Scientist: The target is a bacterial acylphosphatase: MDAQSTAEVRAHAFVHGRVQGVGFRNFVLQTARRLGLKGWARNRINGTVEVVAQGPKPAVEALLKALERGPALAYVTQVEVSWETPQPNEQTPFSLRATR
The starting nanobody, numbered sequentially like the target, is: QVQLVESGGGLVQAGDSLRLSCAASGRTFSRYSMGWFRQALGKEREFVAVIAPGGIMTYYTDSVKGRFTISRDNAKNTVYLQMNSLKPEDTAVYYCARIAAASSSDVEDPANVDYWGQGTQVTVSS

Computed backbone of the complex, before any changes:
């Protein structure tokens, strides 16, 4: 990565389908850490998995592509994505957050 | 050549719903991201919503999240925009677009649109 890739991007996604109780959050965590991404994932009470990922554009896009498949037991029907302004204080390794 | 024909626009009151449709010609519809852009009087054309070829990945501008839903029917070569809880700020000409972006982070840029529809007017009165 060189000077033109110093800018980070931030994606905020909600994954719909049969996506809770199927190992989805752990799948996201392992994938995001392998890609070196910051952010977090959590279950939502409405049945979705919420994912926030920040980092280099190719890595964030790779994570988003992985969300379409999910882990083997999942059935993904929609991944709703918003691009957000990167957060300078988002510096911790990718983590899981409590269900909301 | 690809032609995109929008329908479903009209005059409604704030809080109403409206559904836009866009019929696309050609056999390659299912290979492209499709989107809706809008242009209010005196403003530049802006991104509203995009749906990826597989119909799973969707993108929305902030001001429409939770209110608008994009969908597609690849068998009918049609993309839809369901617009709920309409506000006067949603008043614009809405354009269907076929997007030729290489990257999912570039699907919101109108410069990556290779075919535009003629547009359909949506007017939301208060």

Colleague: Every structure and binding effect here is computed, not measured.

Scientist: What does S103P+S105V+D106N do in the nanobody's CDR3?

Colleague: It ranks far lower, with no reliable binding pose. Originally both serines hydrogen-bond to target E61, while S105 also bonds to target K57 and D106 forms a salt bridge with it. Removing both hydroxyls and the charge probably dismantles this network.

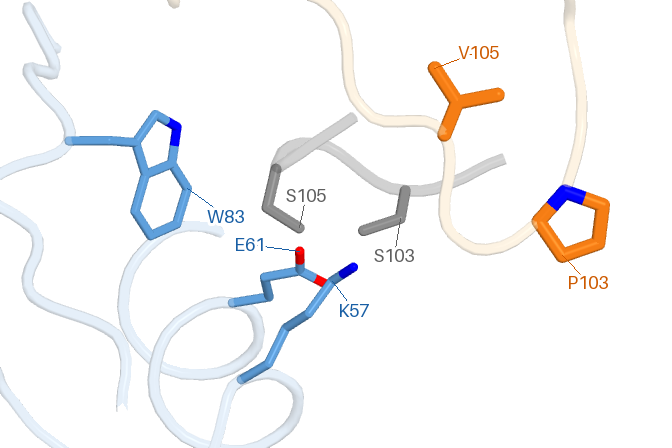
S105V and S103P overlaid on the earlier pose near K57, E61 and W83, with old side chains gray, new ones orange and target residues blue. Only one of the repeated predictions is pictured each time, with dashes for its possible hydrogen bonds; some don't hold up in repeat predictions, and the text doesn't count them.

Scientist: And S104I+S105G?

Colleague: Binding is predicted to be much worse, and the pose becomes uncertain. S104 only grazes target E61 and W83, but S105 nestles against K57 and W83 besides making hydrogen bonds. Glycine has no side chain for either job, making it the likelier cause.

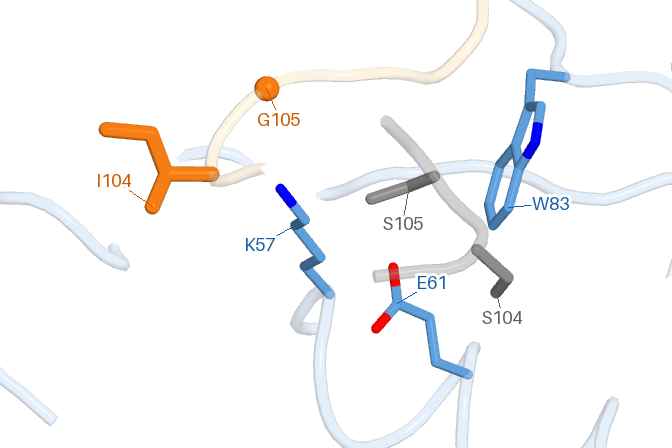
S105G and S104I overlaid on the earlier pose near target K57, E61 and W83.

Scientist: How about T58K+S104P?

Colleague: This mutant ranks higher and becomes the parent sequence. In CDR2, K58 keeps threonine's hydrogen bond to target Q78 and backbone bonds to V79 and V81, and now also lies against Q78. P104 rests on target E61, perhaps stiffening CDR3. Framework Y60 gains a backbone bond to target V81, although binder D62 approaches the like-charged target E84. Either substitution could be responsible.

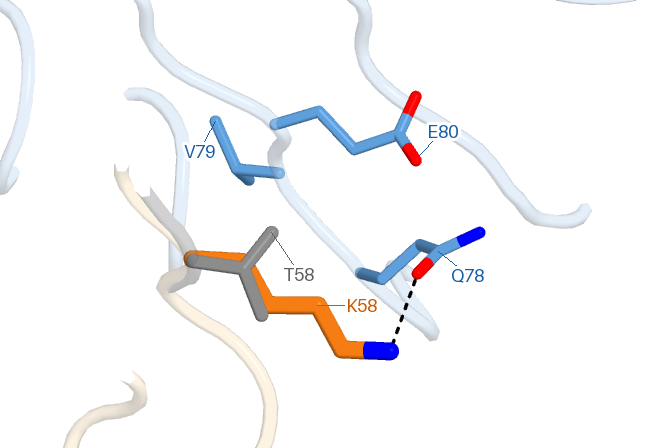
T58K beside target Q78, V79 and E80.

Scientist: What about G55Y+K58R?

Colleague: It ranks about level, so the parent sequence stays. G55 skims target T77, while tyrosine finds no lasting contact. Arginine retains the backbone bonds and Q78 packing but loses the Q78 hydrogen bond. New contacts, binder I56 with target V79 and binder E108 with target W83, may compensate.

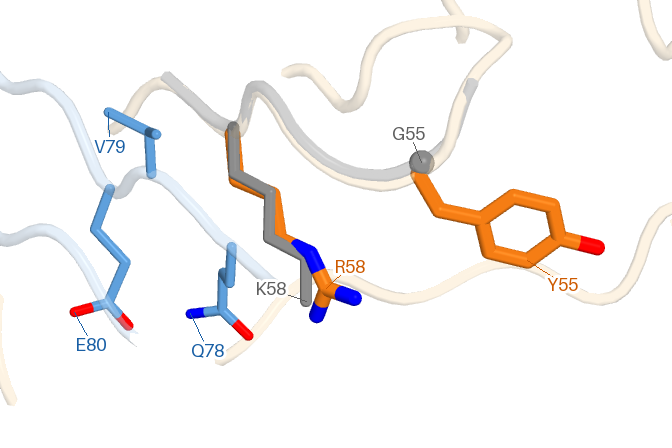
K58R and G55Y, shown with target Q78, V79 and E80.

Scientist: And I56Y+S103F+D106S?

Colleague: The predicted effect is strongly negative, leaving no trustworthy pose. I56 normally fits against target E68, T77 and Q78, where tyrosine may be too bulky. The other substitutions remove a hydrogen bond to target E61 and the K57 salt bridge, so blame is hard to assign.

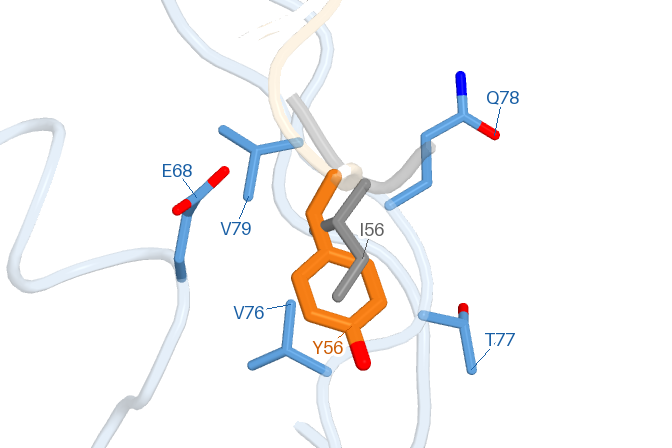
I56Y among target E68 and V76 through V79.

Scientist: What happens with G55A+S103A?

Colleague: The ranking hardly moves, and neither is kept. Like glycine, A55 just brushes target T77. A103 gives up the hydrogen bond to target E61, suggesting that this particular bond is dispensable.

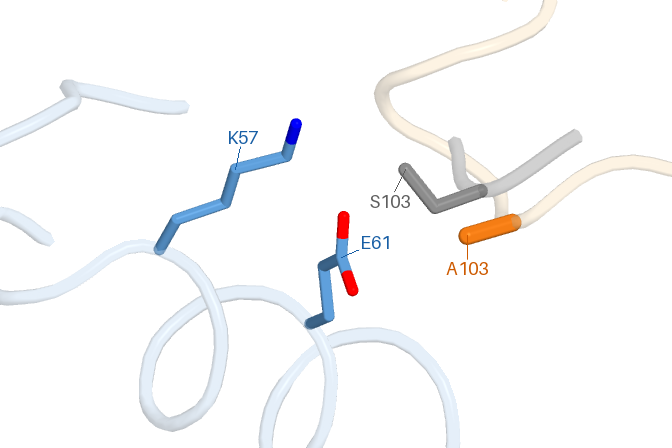
S103A near target K57 and E61.

Scientist: And A102E+P104I?

Colleague: It underperforms in silico. Neither residue at 102 holds a target contact. I104 touches target L64 as well as E61, but binder Y60 loses its packing on target E80. Losing proline's rigidity, or adding negative charge near an acidic surface, may outweigh the extra contact.

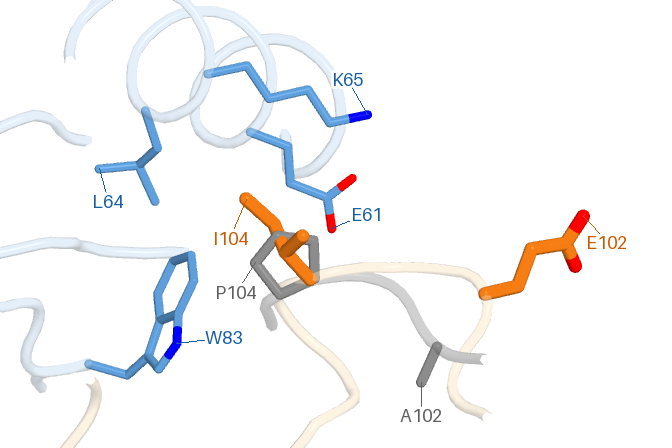
P104I and A102E, shown with target E61, L64, K65 and W83.

Scientist: How does K58Y+S103A fare?

Colleague: Far lower in rank, with no dependable pose. Since S103A is tolerated alongside G55A, suspicion falls on tyrosine. Its rigid ring may not settle along target Q78 as lysine does, disturbing the backbone pairing with V79 and V81.

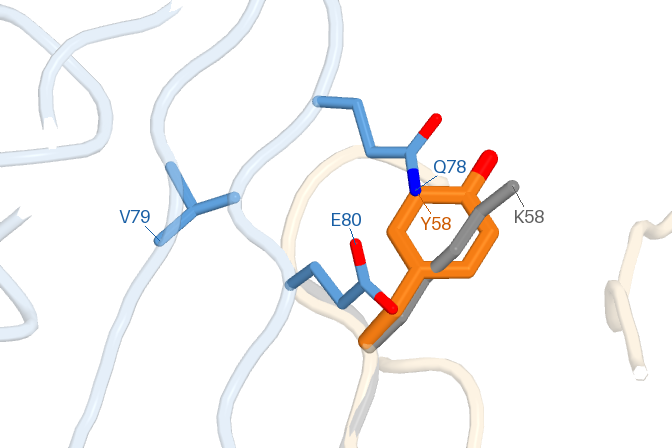
K58Y beside target Q78, V79 and E80.

Scientist: What about A52N+V107F?

Colleague: The modelled interaction gets stronger, and this is the new parent sequence. In CDR2, A52 has no stable target contact, whereas asparagine's amide donates a hydrogen bond to E68 on the target's helix. Position 107 engages the target with neither side chain. The new bond is the visible explanation, though F107 could help indirectly.

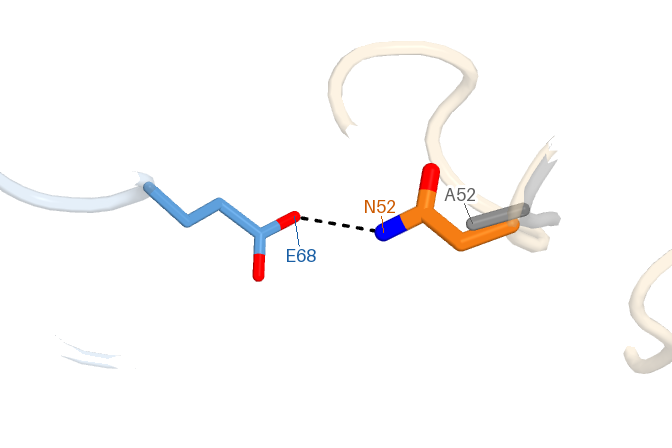
A52N near target E68.

Scientist: And K58N+S105D+E108Q?

Colleague: It is predicted to bind worse. N58 keeps the hydrogen bonds but loses the packing against target Q78, and Q108, like glutamate, only grazes target W83. D105 trades serine's bonds for a negative charge beside target E61, which probably repels it. Binder Y60 gains a backbone bond to W83 but leaves E80, while binder S103 and K65 lose their bonds to target E61 and S82.

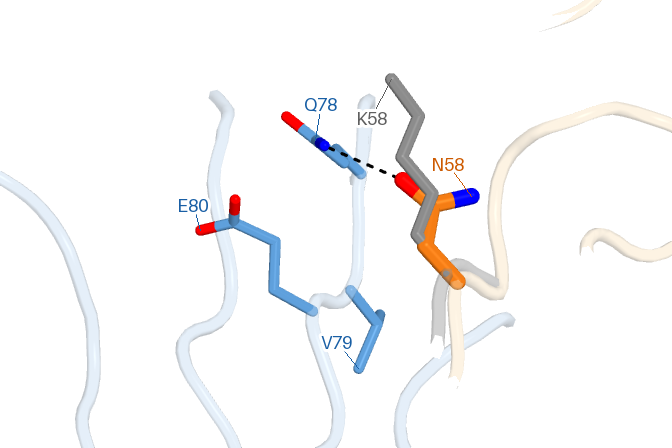
K58N beside target Q78, V79 and E80.

Scientist: What does M57I+E108F do?

Colleague: The modelled interaction weakens. Binder M57 spans target L64, E68 and V79, but the shorter, branched isoleucine misses L64. F108 loses glutamate's faint touch on target W83. Binder D62 no longer sits close to target E84, yet that relief apparently fails to offset the poorer fit.

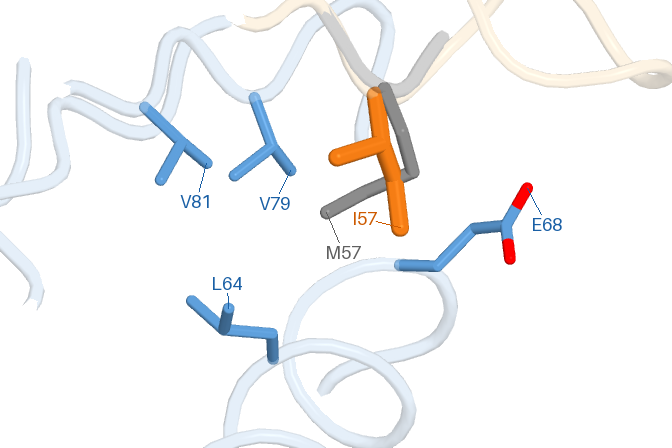
M57I with target L64, E68, V79 and V81.

Scientist: And S103D+P104D?

Colleague: It underperforms badly in silico, without a convincing pose. Both original residues contact target E61, serine by hydrogen bonding and proline by packing. Two carboxylates there would likely repel that glutamate.

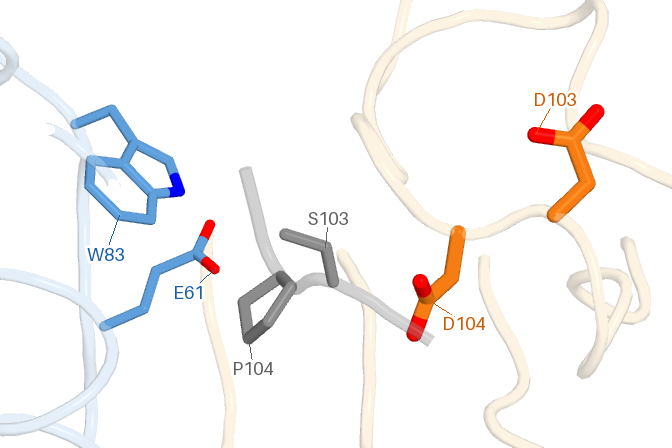
P104D and S103D overlaid on the earlier pose near target E61 and W83.

Scientist: How about I56T+P104A+E108I?

Colleague: This one ranks much lower, and its placement is uncertain. Threonine offers less hydrophobic surface than I56 to target E68, T77 and Q78, while alanine removes the ring resting on E61. E108 has only a marginal W83 contact to lose, so the first two look more suspect.

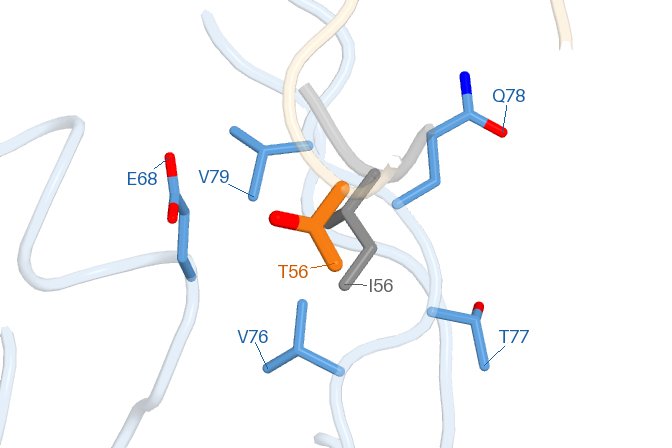
I56T among target E68 and V76 through V79.

Scientist: And Y59E+E108Y?

Colleague: Predicted binding is far worse, with no well-defined pose. In CDR2, Y59 lies against target V81 and W83, a hydrophobic patch ill suited to glutamate's charge. That probably matters more than the change at peripheral position 108, though neither is isolated.

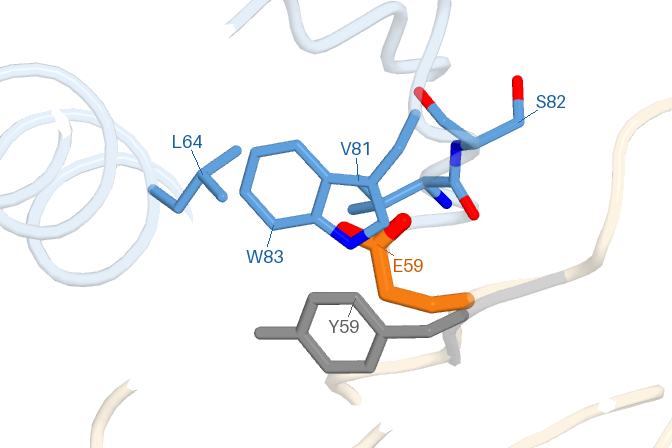
Y59E overlaid on the earlier pose near target L64, V81, S82 and W83.

Scientist: What about A101S+S105T+E108I?

Colleague: It outperforms the parent sequence in silico and replaces it. T105 preserves serine's hydrogen bonds to target K57 and E61 and its contact with W83, and adds packing against V9 and E61, plausibly through its extra methyl. Position 101 stays off the target, and I108 still only skims W83. The contacts point to threonine, although shedding E108's charge could contribute.

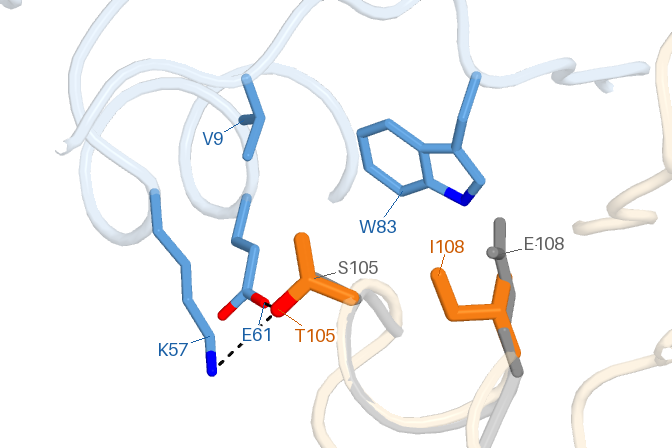
S105T and E108I, shown with target V9, K57, E61 and W83.

Scientist: And K58T+P104D?

Colleague: The predicted effect is sharply negative, and no reliable pose emerges. Restoring threonine presumably sacrifices lysine's packing on target Q78, but the starting design accommodates it. Aspartate is the stronger suspect, again replacing proline with a negative charge beside target E61.

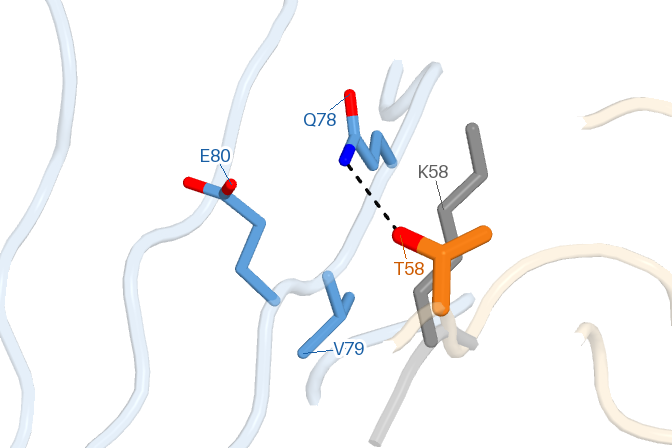
K58T beside target Q78, V79 and E80.

Scientist: Which design ranks highest overall?

Colleague: The one carrying A52N+T58K+A101S+S104P+S105T+V107F+E108I. It ranks far above the start, with a confidently predicted interface: QVQLVESGGGLVQAGDSLRLSCAASGRTFSRYSMGWFRQALGKEREFVAVINPGGIMKYYTDSVKGRFTISRDNAKNTVYLQMNSLKPEDTAVYYCARIASASPTDFIDPANVDYWGQGTQVTVSS

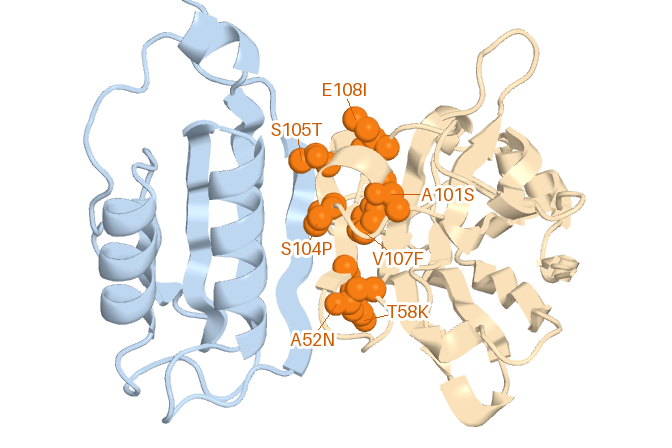
The final complex, with the target pale blue, the binder pale orange and changed side chains as orange spheres.

Scientist: So what does this target want from a binder?

Colleague: The predictions favor a backbone that pairs with the target's strand at V79 and V81, here through binder positions 56, 58 and 60. Around it, they favor isoleucine at 56, methionine at 57 to reach target L64, a long flexible side chain at 58 along Q78, and tyrosine at 59 against V81 and W83. Asparagine at 52 supplies a hydrogen bond to target E68.

In CDR3, they favor proline at 104, a small hydroxyl side chain at 105, preferably threonine, bridging target K57 and E61, and aspartate at 106 to pair with K57. Binder positions 55 and 103 appear to tolerate alanine. Avoid negative charge at 103 through 105 or at 59, tyrosine at 56 or 58, and loss of the hydroxyl at 105. Because every mutant combines substitutions, these preferences remain inferences.